User: The target is the ribosome assembly RNA-binding protein YhbY from Myxococcota.

Target sequence: MMEAESEPKRPERRPRAELSSRQRKHLKGLAHHLDPLVRVGQEGLDERIAGALSEALERHELVKVKVLEGAPIGRAEAGPWLAEACGAHHIGTIGRIAILYRRHPEKPQITLPR

Starting nanobody, numbered sequentially along the chain: EVQLVESGGGLVQPGRSLTLSCAASGFTSSKIAMTWYRQAPGKQRELVAFIIGDAAFQADSVKGRFTISRDNAKNSIYLQMNSLRPEDTALYYCAAFDRGDGYFHEFWQYWGQGTQVTVSS

The predicted pose of the binder on its target:
């Protein structure tokens, strides 16, 4: 008996755009100055954390997630999981900080190099 | 209609193995993200393993003992559990994200009813 499921609704599909190495390096540089907005604690990875990250990505496009020492997962696992759950790019992980990026489809804020 | 059906649970002695399976149906995408979680009585649910494309990830507590795999033709994932310990006793759930489109990244996480694994002498 898990948490109640959200009512299903299927918005129109959009594939993630691939990022070049130059674009990833640029995003990593921008992220250096950011504070983590989302934290993974003892509850681990589930839809609540994915939802929190998705909301942060909608507002900021580039978000750091900190994996707290009490989390029941390894720090290398959060980035890939969250990227898949949120349809985002895992830019990299430095220590316990995963860097996630998701371009807003209509109102992008971050300009990427060519 | 989305359905996730777990099977393969049971009572086993410590050190033994089990294979759990989770069959998914009703999804529109063949690239759904699928994850195994477990929950013991009185404890919070924890992530056990997940698979993205061909890449498998396991939680530190089960790394080296549990292996996740996928059969895309059957829309199924499997959890091979070796060297089982009493602390692995839990109700095991599979879950799937149906992102539909990636747009706005609204997602629905669907859960099975779970299959019980009990590791005891």

Reply: All structures and effects on binding here are computed rather than measured, with each outcome reflecting how a predicted interface is judged.

User: What does Q58E, in the binder's CDR2, do in the first trial?

Reply: It ranks lower, so the starting design remains the incumbent, the best design so far. The binder's Q58 only grazes the target's E77. A glutamate there may repel that acid, but the variant has no reliable pose in which to check the idea.

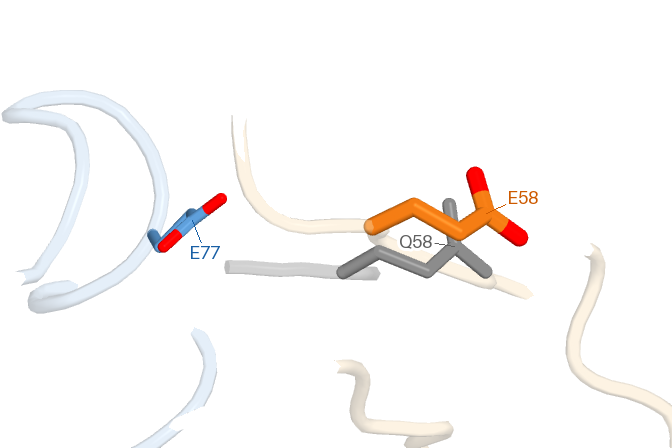
Q58E beside target E77, with the old side chain in gray, the new one in orange and the target in blue. Throughout, dashed lines are the polar contacts of just the one model drawn; only those that persist from model to model count as bonds in the text.

User: How does Y103H in CDR3 fare?

Reply: It is predicted to be tolerated, ranking about level, and is not adopted. Y103 rests against the target's P105 and hydrogen-bonds to its E106, whereas histidine finds no steady partner. Other contacts rearrange, including a new hydrogen bond from the backbone of binder F104 to target S54, which may offset the loss.

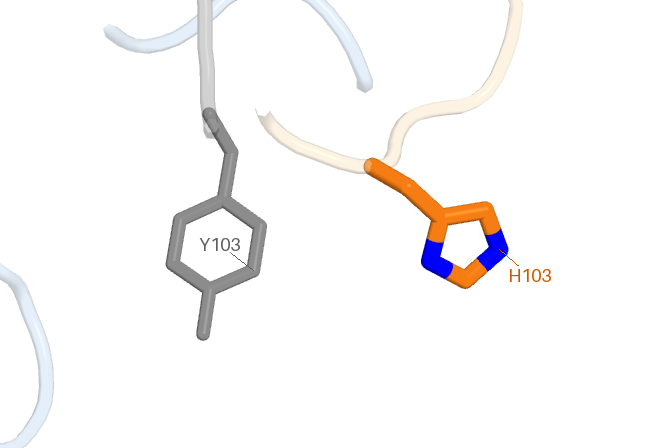
Y103H, with the old binder laid onto the new pose and no target residue near enough to draw.

User: What about Q58E+D98I+G100L?

Reply: The modelled interaction gets weaker, and the incumbent stays. In CDR3, D98 and G100 only brush the target's R10 and R13, respectively. The variant cannot be placed with confidence, and since Q58E ranks lower by itself, the effect of the two hydrophobic replacements is unknown.

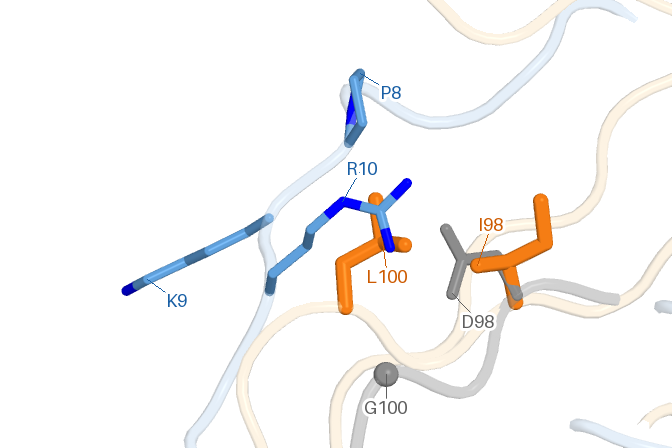
D98I and G100L near target P8, K9 and R10, with the variant laid onto the earlier design's pose.

User: And A33Y, in CDR1?

Reply: This replacement is predicted to be damaging and is dropped. The small A33 sits against E84 on a target helix. A tyrosine ring may be too bulky for that spot, although the variant's pose is too uncertain to show a clash.

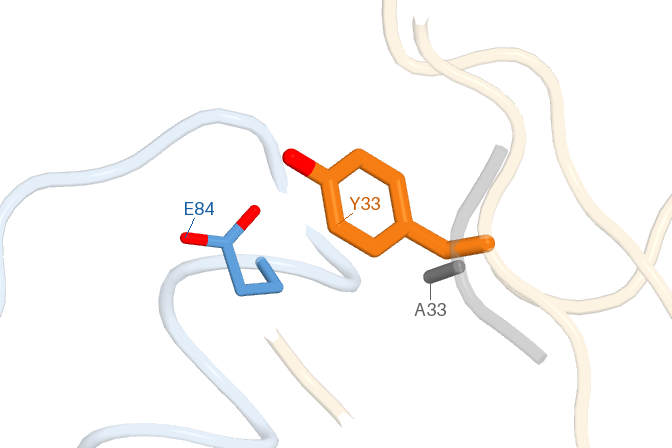
A33Y beside target E84.

User: What happens with G26P+T35I+D101E?

Reply: The combination ranks lower and is set aside. In CDR1, G26 has no steady target contact, while T35 hydrogen-bonds to the target's W81. D101 in CDR3 lightly touches target P11 and R13. Isoleucine lacks the hydroxyl for the W81 bond, a plausible cost, but without a dependable pose or separate trials no single replacement can be blamed.

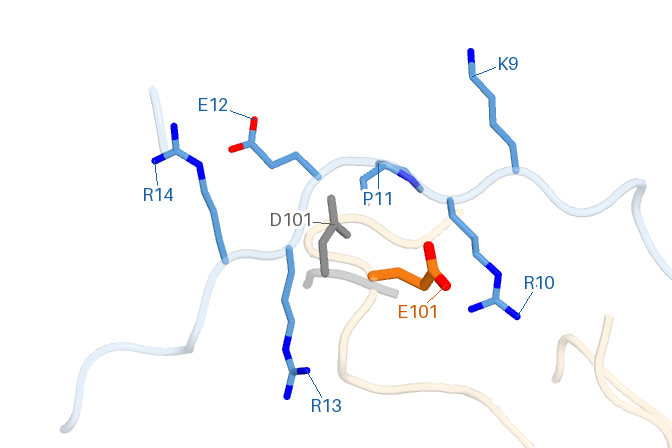
D101E near target residues K9 to R14, with the variant laid onto the earlier design's pose.

User: What does Q109E do in CDR3?

Reply: It weakens the modelled interaction, so the starting design stands. Q109 lies against the target's E47 and hydrogen-bonds to its backbone. Glutamate would bring a negative charge up to that acid, which suggests repulsion, though no trustworthy pose emerges.

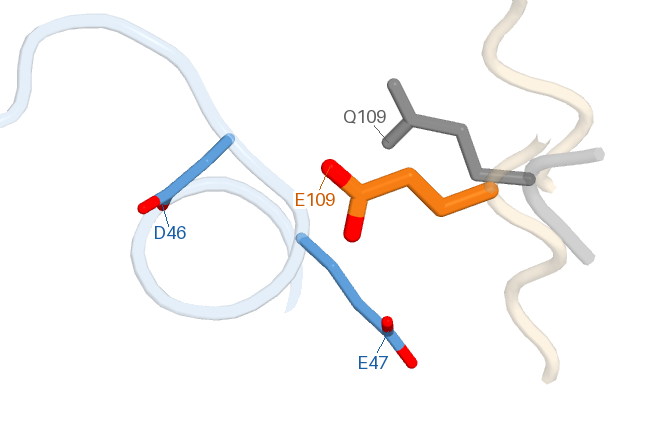
Q109E beside target D46 and E47.

User: How does A33L+I52S+D54R compare?

Reply: It ranks far higher and becomes the incumbent. Where A33 meets only the target's E84, leucine also reaches W81 and A85. It plausibly fills a nonpolar space that alanine leaves open and a rigid tyrosine fits poorly. In CDR2, I52 leans on target P80 and E84, while serine keeps the P80 contact and hydrogen-bonds to its backbone. Neither D54 nor R54 on the binder has a steady partner. The whole pose shifts too, and the gain belongs to the three replacements together.

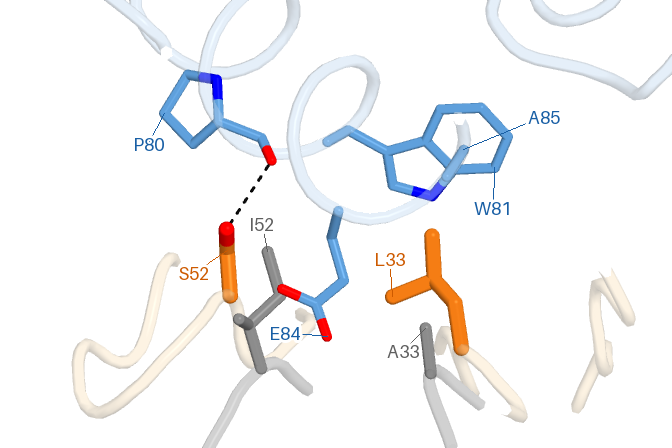
A33L and I52S with target P80, W81, E84 and A85.

User: What follows from S52T on that design?

Reply: The ranking is essentially unchanged, and serine stays. Threonine touches the target's E84 but gives up serine's packing and hydrogen bond at P80. The two small hydroxyl side chains seem to offer comparable ways of meeting this helix.

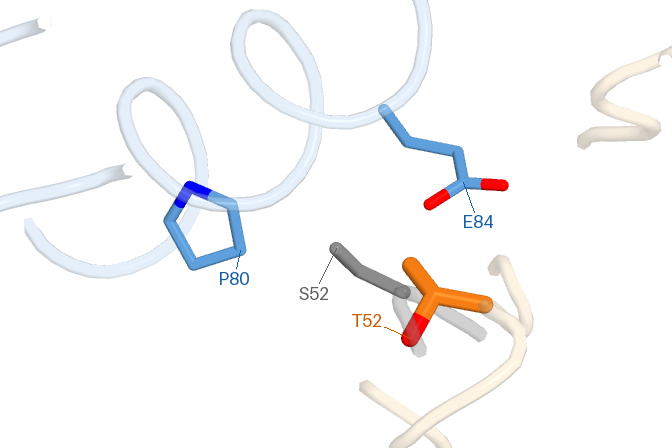
S52T with target P80 and E84.

User: And F57M, also in CDR2?

Reply: The modelled interaction gets stronger, and M57 is carried forward. In the incumbent, F57 rests only on the target's P80, whereas methionine lies along A76, E77 and P80. A flexible chain may follow the helix surface better than a flat ring. The pose also moves, bringing binder S52 against target E84 and binder L47 against target L45.

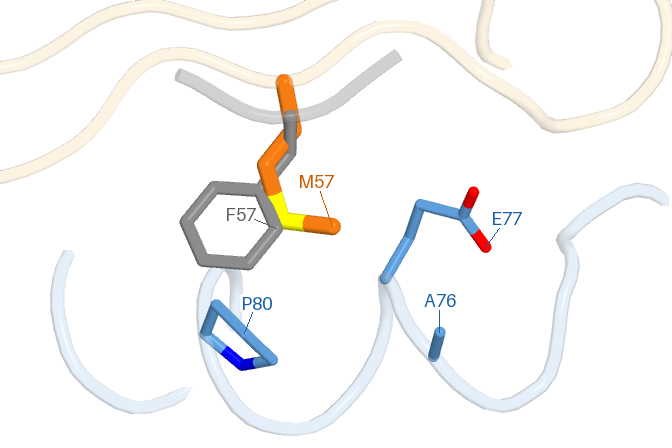
F57M with target A76, E77 and P80.

User: What does Q109E do in this background?

Reply: It ranks lower and is not kept. Glutamate still lies against the target's E47, but glutamine's hydrogen bond to that residue's backbone is gone and two negative charges now sit close together. The binder's F97 also loses touch with target A50 and A85. This pose supports the repulsion suggested earlier.

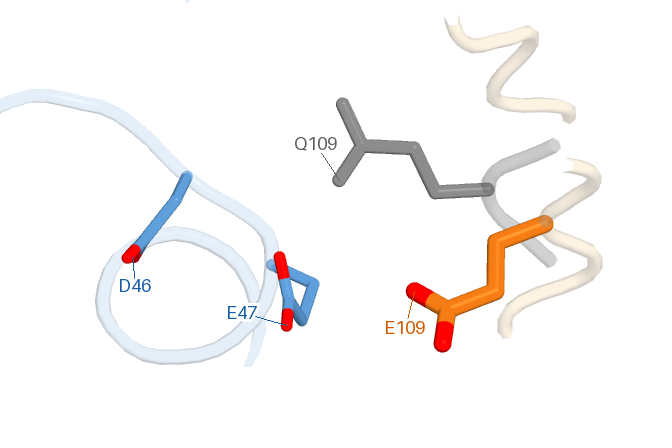
Q109E with target D46 and E47.

User: How about its CDR3 neighbour, W108R?

Reply: That is predicted to be advantageous, and it joins the incumbent. W108 lies against the target's P8 and R10, while arginine has no steady target contact. Elsewhere, binder F104 gains a contact with target E55, and binder F97 loses one with target W81. These changes do not readily explain the improvement.

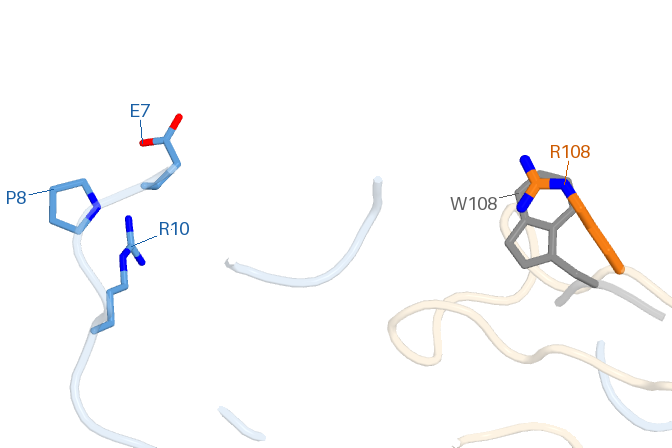
W108R with target E7, P8 and R10.

User: With R108 next door, how does Q109E fare?

Reply: The modelled interaction weakens again, so glutamine stays. E109 keeps the packing and has a backbone hydrogen bond with the target's E47, but their like charges remain close. The salt bridge from binder R45 to target D46 also disappears. Ranking lower in three backgrounds points to an acid being a poor match for this acidic patch.

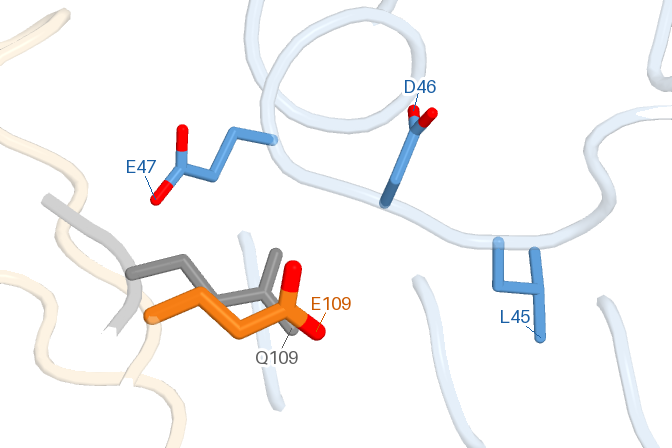
Q109E with target L45, D46 and E47.

User: What is the result of R99N in CDR3?

Reply: It ranks higher, giving a new incumbent. R99 hydrogen-bonds to the backbone of target E84 and touches G87. Asparagine bonds to the backbone at both E84 and A85, so its short amide may be better suited to the end of this helix. The framework contacts also change: binder Q44 gains a hydrogen bond to the backbone of target G70, while binder Y37 and R45 lose their bonds to target L45 and D46.

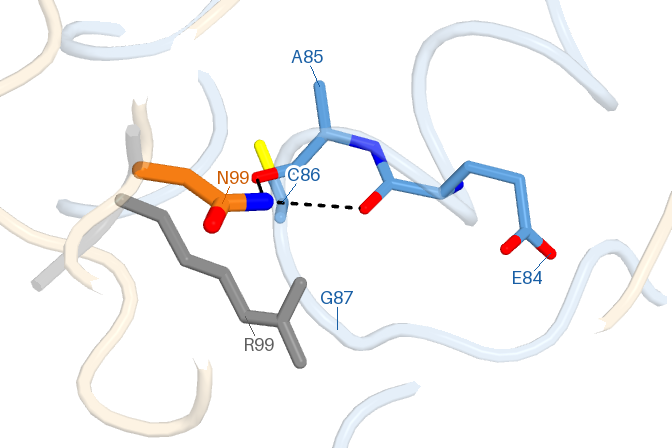
R99N with target E84, A85, C86 and G87.

User: What about F50Y in CDR2?

Reply: It is predicted to be severely damaging and is rejected. Both rings sit against the target's P80 and W81, so the local contacts do not explain so large a drop. The added hydroxyl may be hard to accommodate on this nonpolar surface. Contacts change farther away as well, including loss of the bond between binder Q44 and target G70.

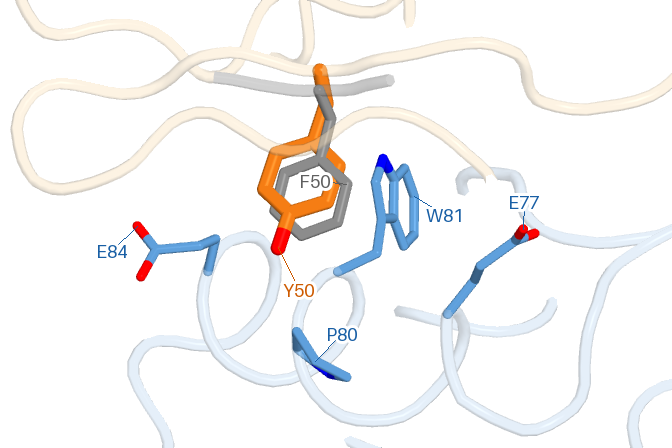
F50Y with target E77, P80, W81 and E84.

User: How does L33T do?

Reply: It ranks lower, and leucine is retained. L33 spans the target's W81, E84 and A85, but the shorter, more polar threonine reaches only W81. Binder N99 also loses its bond to the backbone of target E84. This trial isolates position 33 and, together with A33Y, suggests a preference for a medium-sized aliphatic side chain.

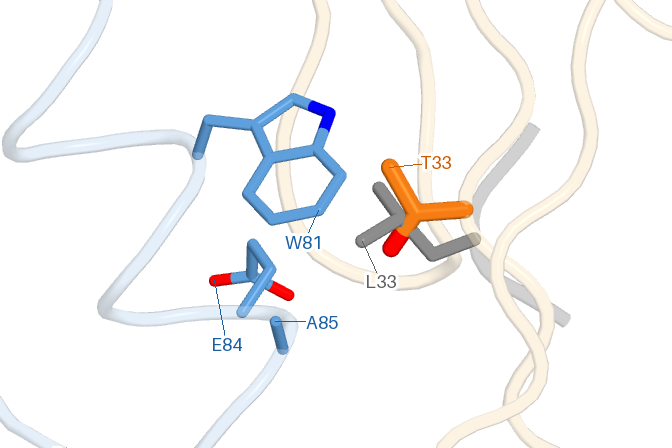
L33T with target W81, E84 and A85.

User: And F97Y, in CDR3?

Reply: The modelled interaction gets much weaker, so F97 stays. Phenylalanine bridges two target helices, touching E47 and A50 on one and W81 and A85 on the other. Tyrosine keeps E47 and W81 but loses both alanines. Their methyl groups probably form a snug, nonpolar recess that suits a hydroxyl poorly.

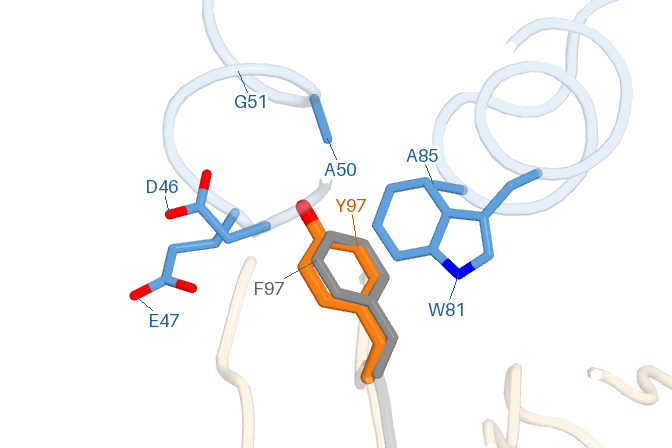
F97Y with target D46, E47, A50, G51, W81 and A85.

User: What comes of F50G+S52R+G102E?

Reply: This variant ranks far lower, leaving the incumbent in place. Without the F50 ring against target P80 and W81, glycine only skims W81. S52 touches and hydrogen-bonds to target E84, whereas arginine bonds to its backbone. In CDR3, E102 settles against target R13, which glycine only brushes. The pose shifts, and the binder's L33 and T35 both lose hold of target W81. Disruption around that tryptophan is a likely cause, but the replacements cannot be judged separately.

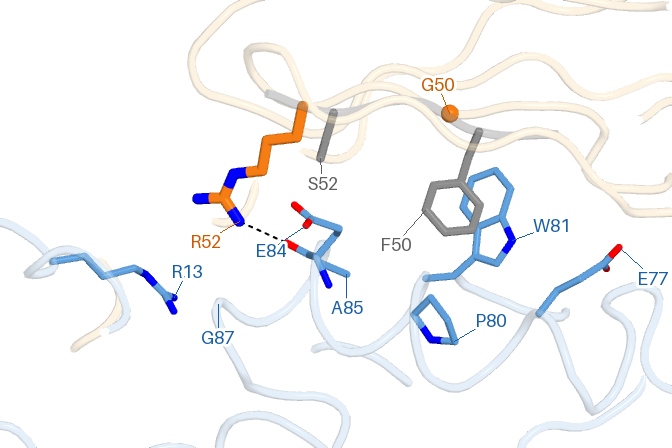
F50G and S52R with target residues including P80, W81 and E84.

User: What does R54Y do in CDR2?

Reply: It is predicted to be tolerated, with no clear gain, so arginine stays. R54 lies against the target's R16 despite their shared positive charge, while tyrosine only grazes target R14, R16 and E84. Any relief from repulsion may be cancelled as binder D101 and Y103 lose contacts with target R13.

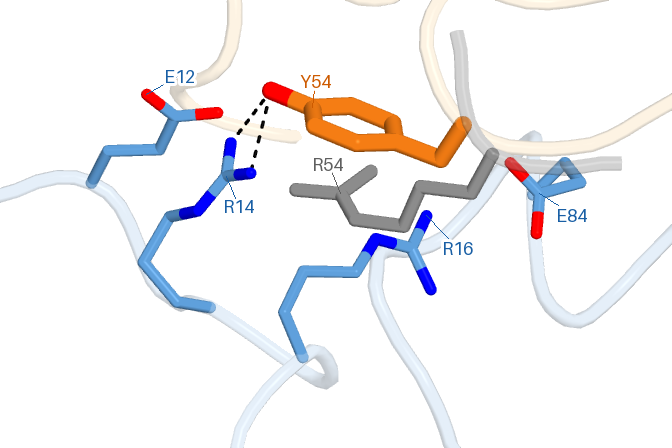
R54Y with target E12, R14, R16 and E84.

User: Which design is best overall?

Reply: The incumbent carrying A33L+I52S+D54R+F57M+R99N+W108R. It ranks far above the starting design, and its interface is predicted with confidence.

Its sequence: EVQLVESGGGLVQPGRSLTLSCAASGFTSSKILMTWYRQAPGKQRELVAFISGRAAMQADSVKGRFTISRDNAKNSIYLQMNSLRPEDTALYYCAAFDNGDGYFHEFRQYWGQGTQVTVSS

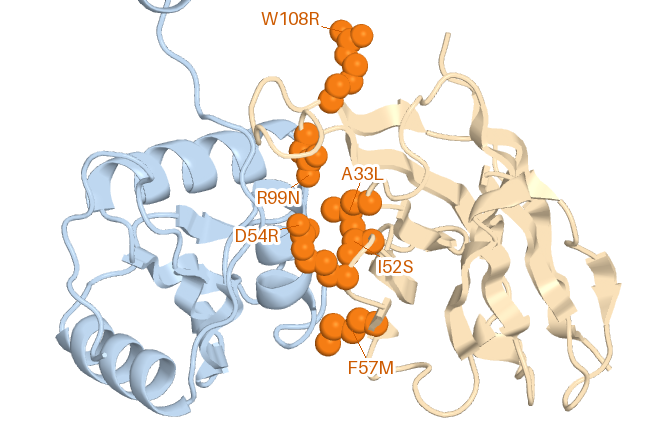
The whole final complex, with the target in pale blue, the binder in pale orange and side chains that differ from the start as orange spheres.

User: What does this target want from a binder?

Reply: The predictions favor close, nonpolar packing around the target's P80, W81 and A85. On the binder, that means leucine at 33, phenylalanine at 50 and 97, and a flexible methionine at 57 reaching toward target A76 and E77.

Around that core they favor neutral hydrogen-bonding side chains: serine or threonine at 52, asparagine at 99 for the backbone of target E84 and A85, and glutamine at 109 beside target E47. Binder T35 bonds to target W81 and seems worth keeping, although it is never replaced alone. Arginine is preferred to tryptophan at 108 for unclear reasons, while binder positions 54 and 103 show some latitude.

The predictions disfavor tyrosine at 50 or 97 especially strongly. They also argue against tyrosine or threonine at 33, combinations that strip the packing from target W81, and glutamate at 58 or 109, where it would face the target's own acids.